Nanobody side chains against a DUF6265 domain-containing protein

The site on this DUF6265 domain-containing protein from Alphaproteobacteria mixes aromatic and aliphatic side chains with charged and polar ones, across both strands and loops. A binder has to cover nonpolar surface while leaving the polar groups either a partner or access to water.

Target sequence: MKRLAALLLIAGCTSAPSSAREASLDWLTGCWENADDSYREVWSPSEQGYYFGYAVSLKDGAVSFFEQTRIDPGPPAVFNAYPAGKGLSPFPEISRTDTSISFAEPAHDYPQLIVYRKTEAGLSARISLEDGSSAQDFDFAPCPIPR

Starting nanobody sequence: EVQLVESGGGLVQPGGSLRLSCAASGRTSSIIIMAWYRQAPGKGRELVAGILGGSHTVYADSVKGRFTISRDNAKNTLYLQMNSLRPEDTAVYYCAAALMFIWEDGVKDPNNLDYWGQGTLVTVSS

Co-folded model of the target and the binder:
């Protein structure tokens, strides 16, 4: 790991669960939607370091596709996706900041790299190959939690 | 709403070539995935080729090396260059699109695609 892990001012914690190195993912929680309301992604509050989520695609106001997600606590944290309920290979975390997290699985076909980033407007996600090529960006704004 | 319109189908002799086009209109900036499917008489729809994440391509094993998928984002048009055509390539070819990210394996399931064109017939016969 990089030597610049001390972005959080938690002095004296040498063997704590890396709170200085494992900045909270609480910025990811909530409801996130794209500009034309065709896609929604929801992440739960932390449950002992687990974050549970789902995403839906909407067509004419109806769910046309869904996936469940889960981030397991680390180190490393692990991203898991279940498109239409069928699990994929896990994506271990490769880096994190106070406002971003990157997950990678080089053996996966596409994508191989998933990056979430907190933005001023809400949340962004980027998917790509491991070297950053074939990138696709998604920009989200907060939404009300679905009732 | 997205609308897809295919063109370029026709009759061609074995060993010949065709180029299919699919013009997309509507909320095209929201399209994440575009793909070509085909359906032969009496069979289900099968993936021919797909583009994911702007430029990542996938192909069915039966068409690798013969077919090339490409997308012109400025024209919102998807293409399929089909070379070395065989009678087994005879089918109705459909353009399809999705607004949601779909993992590569999920592109093979036609139920995961949100929008479909009307289809264009390709006949490979001497």
């Amino acid at each position: 790991m990089k030597r610049l892990a001390a972005l959080l001012l938690i002095a004296g914690c040498t063997s704590a669960p890396s709170s200085a190195r494992e900045a909270s993912l609480d910025w990811l929680t909530g409801c996130w939607e794209n500009a034309d309301d065709s896609y929604r992604e929801v992440w739960s509050p932390s449950e002992q370091g687990y974050y549970f989520g789902y995403a839906v695609s909407l067509k004419d106001g109806a769910v046309s596709f869904f996936e469940q997600t889960r981030i397991d606590p680390g180190p490393p944290a692990v991203f898991n996706a279940y498109p239409a309920g069928k699990g994929l290979s896990p994506f271990p975390e490769i880096s994190r900041t106070d406002t971003s997290i990157s997950f990678a699985e080089p053996a996966h076909d596409y994508p191989q790299l998933i990056v979430y980033r907190k933005t001023e407007a809400g949340l962004s996600a980027r998917i790509s190959l491991e070297d950053g090529s074939s990138a696709q960006d998604f920009d989200f704004a907060p939404c009300p939690i679905p009732r | 709403e997205v609308q897809l319109v295919e063109s370029g189908g026709g009759l061609v002799q074995p060993g010949g070539s065709l180029r299919l086009s699919c013009a997309a209109s509507g909320r095209t900036s929201s399209i994440i995935i575009m793909a070509w499917y085909r359906q032969a008489p009496g069979k289900g729809r099968e993936l021919v080729a797909g583009i994911l994440g702007g430029s990542h391509t996938v192909y069915a094993d039966s068409v690798k090396g013969r077919f090339t998928i490409s997308r012109d984002n400025a024209k919102n048009t998807l293409y399929l260059q089909m070379n070395s055509l065989r009678p087994e390539d005879t089918a109705v070819y459909y353009c399809a699109a999705a607004l949601m990210f779909i993992w590569e394996d999920g592109v093979k399931d036609p139920n995961n695609l949100d929008y479909w064109g009307q289809g264009t017939l390709v006949t490979v016969s001497s």

All structures and binding effects described here are computed, not measured. Residues are numbered sequentially along each chain, not by an antibody scheme. Each step edits the parent, the best design up to that point, and is compared with it.

The first step, H56W in CDR2, lowers predicted affinity. Histidine rests against target Y110, and tryptophan also reaches target D109 and L129, while binder N112 loses target F65. The wider contact brings no benefit, perhaps because the larger ring disturbs the fit elsewhere. The parent keeps H56.

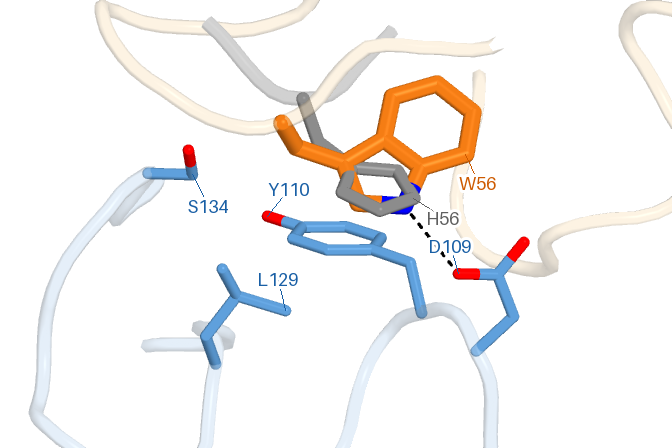
H56W beside target D109, Y110, L129 and S134, with the old side chain gray, the new one orange and target residues blue. Dashes in these pictures mark polar contacts in a single prediction; the description keeps to bonds found in a majority of the models.

G106L in CDR3 is predicted to improve binding and is carried forward. Glycine has no lasting contact, whereas leucine lies against target F65 and P83, and covering these nonpolar groups probably explains the gain. Nearby, binder M100 trades target F65 for F138, and binder I102 replaces F101 against target I127.

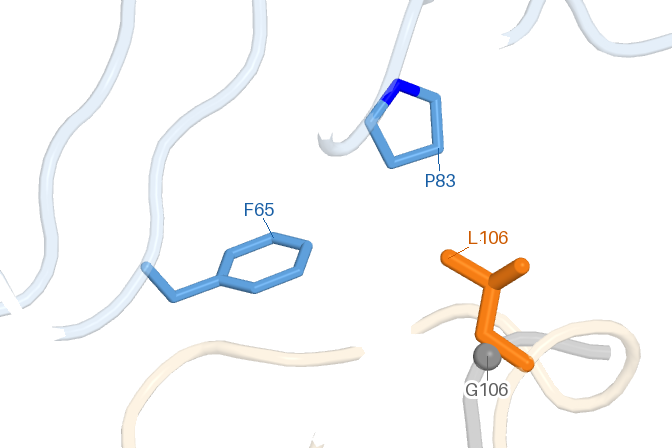
G106L with target F65 and P83.

With S30F in CDR1, predicted affinity is about the same, and serine stays. A hydrogen bond to target D36 gives way to ring packing on the same residue, apparently an even exchange.

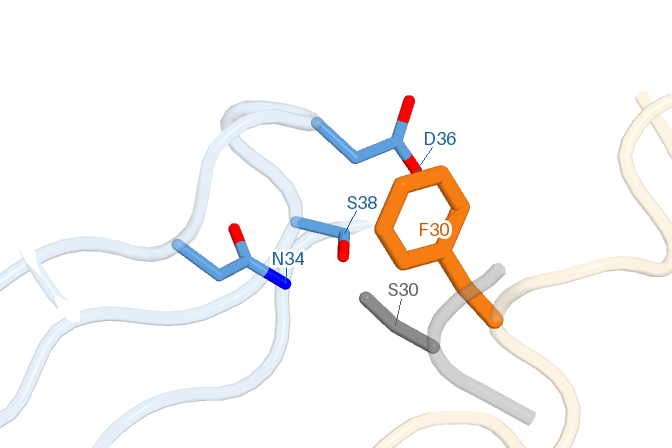
S30F near target N34, D36 and S38.

D114I in CDR3 also makes little difference to predicted binding and is not kept. The backbone hydrogen bond to target K59 survives, as it needs no particular side chain, and packing on target S64 replaces the hydrogen bond to that serine.

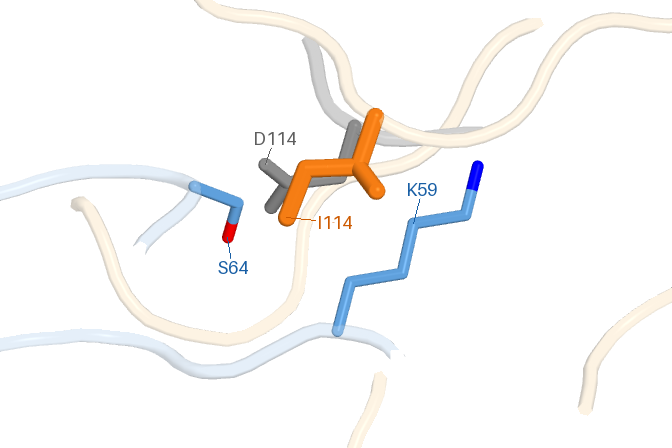
D114I with target K59 and S64.

E104D and Y115V, made together in CDR3, are predicted to impair binding, so the parent stands. The shorter acid keeps glutamate's contacts, including hydrogen bonds to the backbone of target Y110, and still sits near the like charge of target D109. Valine loses tyrosine's packing on target K59. That loss is the likelier cause, although neither edit is tested alone.

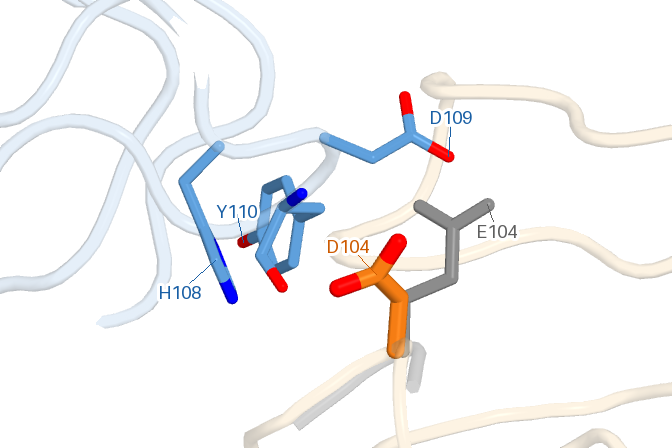
E104D beside target H108, D109 and Y110.

The next step pairs L52I in CDR2 with D105E in CDR3, and predicted affinity rises. Isoleucine touches target Y110 much as leucine does. Glutamate keeps the contact with target L88, adds packing and a hydrogen bond to target H108, and no longer lies close to the negative charge of target D109. Its extra methylene may place the acid better, but the credit belongs to the pair, and both edits enter the parent.

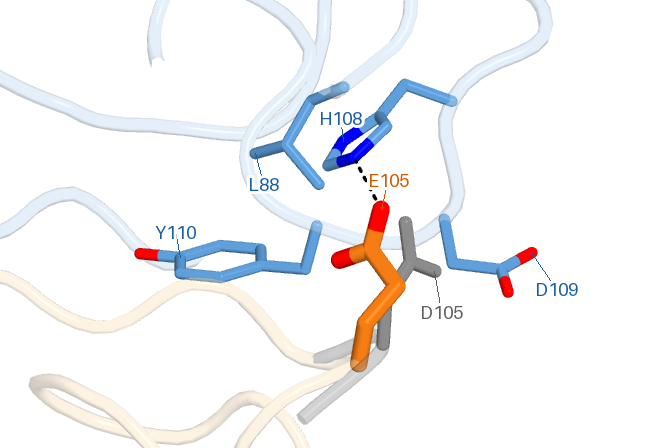
D105E among target L88, H108, D109 and Y110.

After F101H and N112P in CDR3, predicted affinity falls, and both are dropped. F101 has no stable contact in this parent, and histidine only grazes target F65, while proline gives up asparagine's packing on that ring. The pose shifts, and binder W103 loses its hydrogen bond to target E67 and its contacts with target F79 and A81. Either edit could lie behind this wider disturbance.

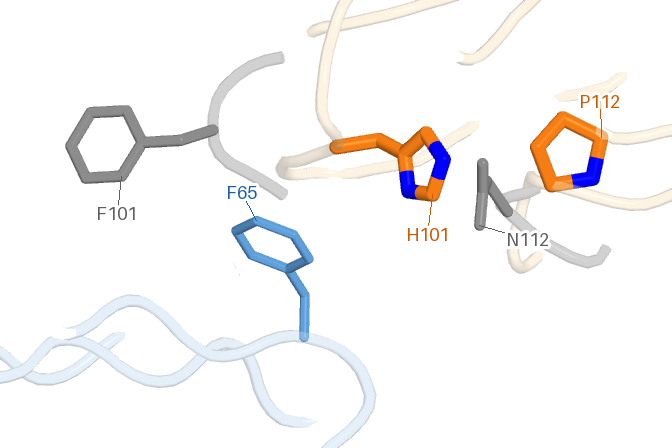
F101H and N112P near target F65, with the old binder superimposed on the new pose.

R27N in CDR1 leaves predicted affinity essentially unchanged. Arginine's salt bridge to target D36 disappears and asparagine finds no regular partner, which suggests that this ion pair contributes little. The parent retains R27.

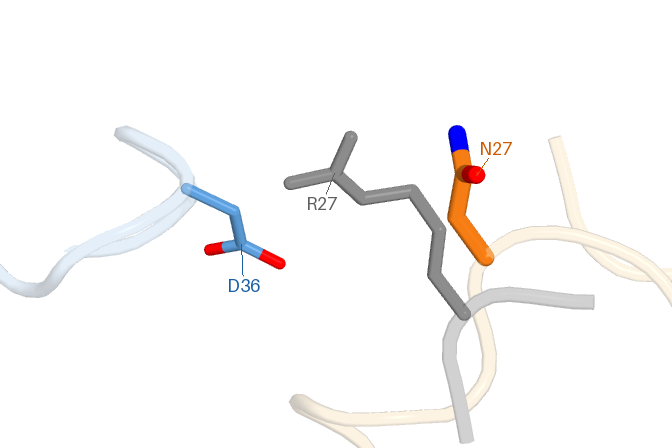
R27N with target D36.

N112Y in CDR3 raises predicted affinity and joins the parent. Both residues contact target F65, but tyrosine offers a broad aromatic face that plausibly suits the phenyl ring better. Binder H56 also gains packing on target L129 and a backbone hydrogen bond to target S134, while some other contacts lapse, so the benefit may not be wholly local.

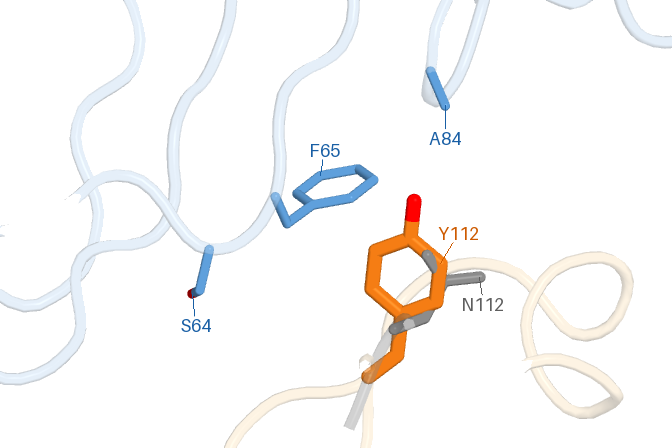
N112Y beside target S64, F65 and A84.

S55W in CDR2 is predicted to impair binding and is set aside. Serine hydrogen-bonds to target S134, whereas tryptophan merely leans on it, and neighboring binder H56 loses its new contacts with target L129 and S134. Bulk seems a poor substitute for the polar interaction.

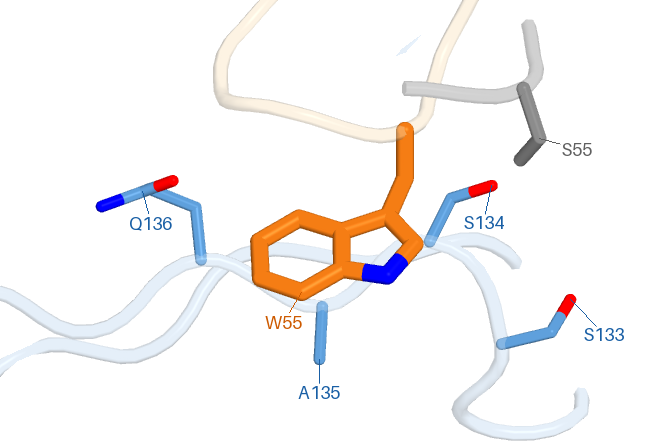
S55W with target S133, S134, A135 and Q136.

At the same position, S55T has no clear effect on predicted affinity, so serine remains. Threonine preserves the hydrogen bond to target S134, consistent with a preference for a small side chain bearing a hydroxyl.

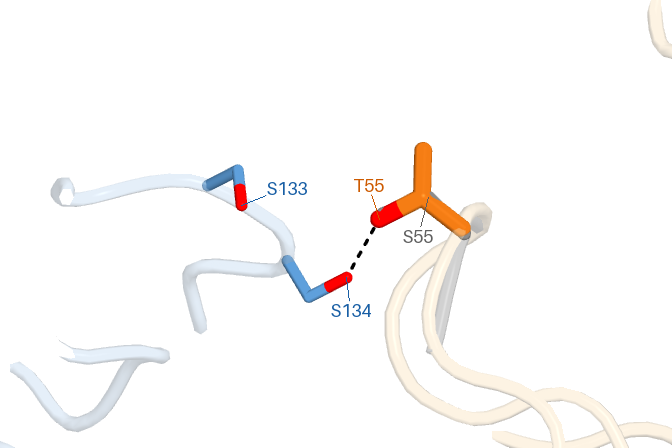
S55T with target S133 and S134.

Combining I32L in CDR1 with F101I in CDR3 lowers predicted affinity, and neither is kept. Leucine holds on to target Q136 and adds F138. Isoleucine at 101 meets target F65 but lacks the backbone hydrogen bond that phenylalanine makes to target Q136 in this parent, and binder I102 loses target Y39. These mixed changes do not show which edit is responsible.

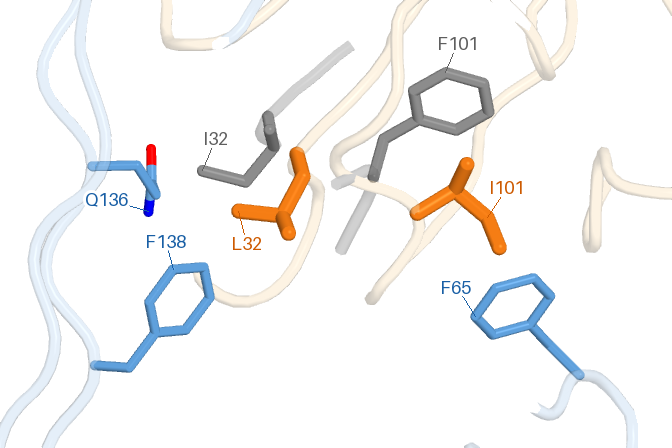
I32L and F101I with target F65, Q136 and F138.

With S55Q in CDR2 and W103I in CDR3, predicted affinity falls sharply, and the parent is unchanged. Tryptophan fills a pocket lined by target F79, A81, P83, L88, F91, H108 and P111, and hydrogen-bonds to target E67. Isoleucine reaches only L88 and P111 there, and the pose shifts. Underfilling the pocket probably dominates, though glutamine also forfeits the hydrogen bond to target S134.

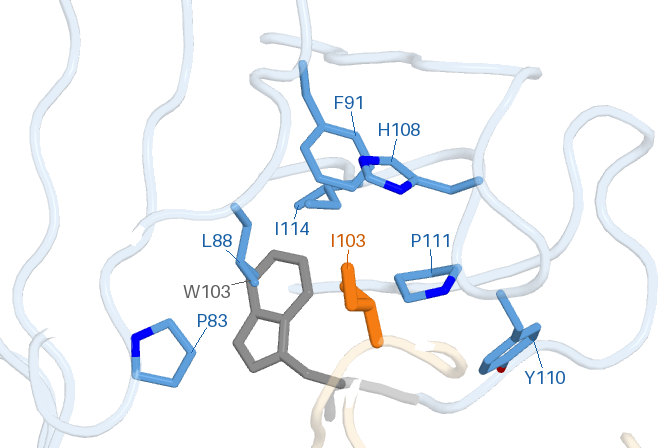
W103I among target P83, L88, F91, H108, Y110, P111 and I114.

I52T in CDR2 is predicted to impair binding severely and is rejected. Isoleucine packs against target Y110 and makes a backbone hydrogen bond to target S134. Threonine scarcely reaches the ring and lacks that bond, and binder H56 loses target L129 and S134. Since leucine also packs here, the tyrosine appears to need a larger, nonpolar partner.

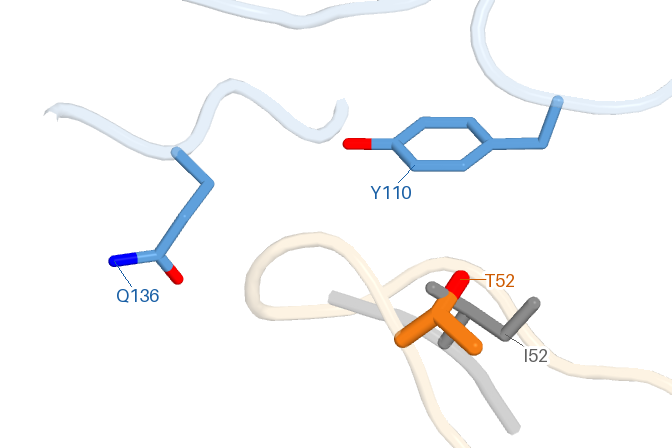
I52T near target Y110 and Q136.

W103K alone causes a steep fall in predicted affinity, so tryptophan stays. No reliable bound pose emerges, and lysine's contacts cannot be described. A flexible, charged chain is presumably ill suited to this largely nonpolar pocket, even with target E67 as a possible partner.

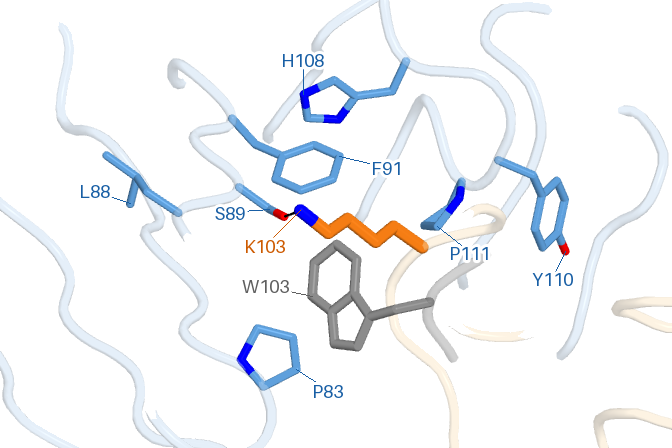
W103K with target P83, L88, F91, H108, Y110 and P111.

H56N in CDR2 greatly lowers predicted affinity and is not carried forward. Asparagine still touches target Y110 but loses target L129 and the backbone hydrogen bond to S134. Binder E104 also loses a hydrogen bond to the backbone of target Y110. With both a larger and a smaller replacement faring worse, histidine's size and shape seem to matter.

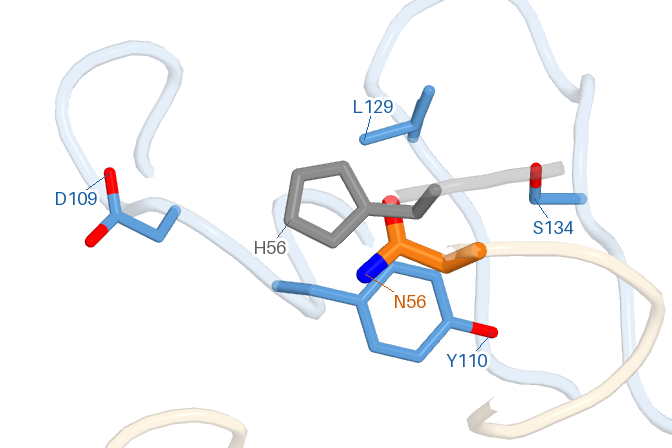
H56N beside target D109, Y110, L129 and S134.

A98L in CDR3 is predicted to improve binding and becomes part of the parent. Alanine makes no persistent contact, whereas leucine reaches target F65, adding nonpolar cover to that ring. The pose also shifts: binder E1 and R27 gain hydrogen bonds to the backbones of target D60 and D36, respectively, while R27's salt bridge and the bond from binder S55 to target S134 are lost. Both the packing and the repositioning may contribute.

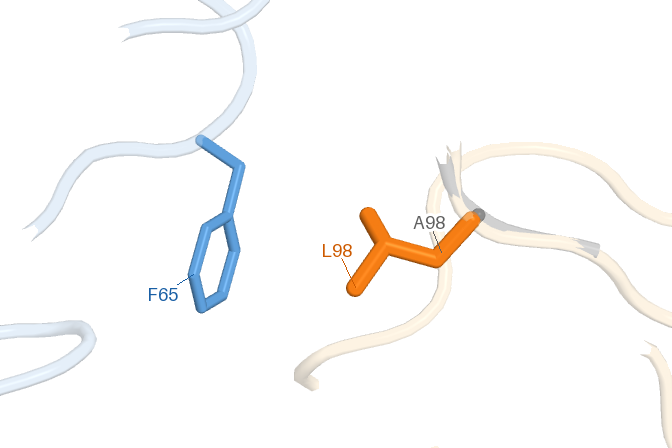
A98L with target F65, the old binder overlaid on the new pose.

M100W in CDR3 sends predicted affinity far below the parent's, and methionine is retained. Methionine lies among target N34, Y39, F138 and F140, while tryptophan leaves that group for target S57 and F65. The new backbone contacts of binder E1 and R27 vanish too. The rigid indole probably cannot fit where the flexible thioether does.

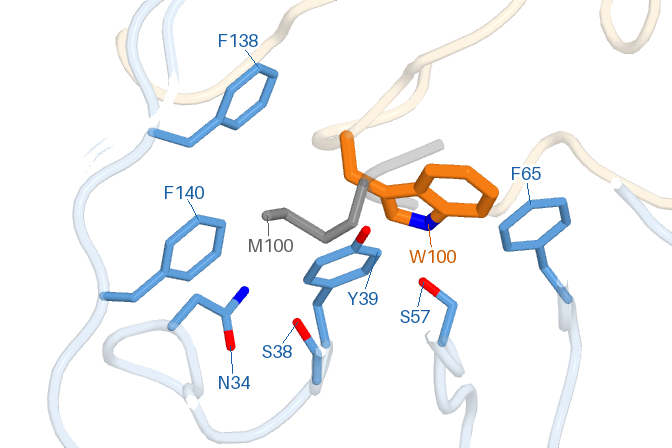
M100W among target N34, Y39, S57, F65, F138 and F140.

The best design overall carries L52I, A98L, D105E, G106L and N112Y. Its predicted affinity is far above that of the starting nanobody, and its interface is modelled with confidence.

Final sequence: EVQLVESGGGLVQPGGSLRLSCAASGRTSSIIIMAWYRQAPGKGRELVAGIIGGSHTVYADSVKGRFTISRDNAKNTLYLQMNSLRPEDTAVYYCAALLMFIWEELVKDPNYLDYWGQGTLVTVSS

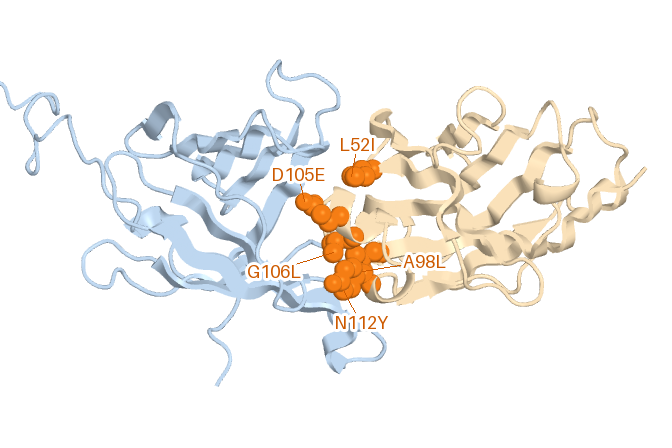
The final complex, with the target pale blue, the binder pale orange and the side chains that differ from the start as orange spheres.

The predictions favor an interface carried mainly by CDR3. Binder W103 fills the nonpolar pocket and hydrogen-bonds to target E67, and flexible M100 fits beside target Y39, F138 and F140. Target F65 rewards nonpolar or aromatic cover, as binder L98, L106 and Y112 all touch it and each raises predicted affinity as a single edit. In the final model, binder F101 spreads over the strands near that ring, E104 pairs backbones with target Y110, E105 bonds to target H108 and Y115 rests on target K59, though these positions are tested only in paired edits.

In CDR2, the predictions favor an aliphatic side chain such as isoleucine at 52 and histidine at 56, both against target Y110, with serine or threonine at 55. Binder positions 27, 30 and 114 each tolerate the one replacement tried. The changes to avoid are a smaller or charged residue at 103, a small polar one at 52, asparagine at 56, and tryptophan at 55, 56 or 100.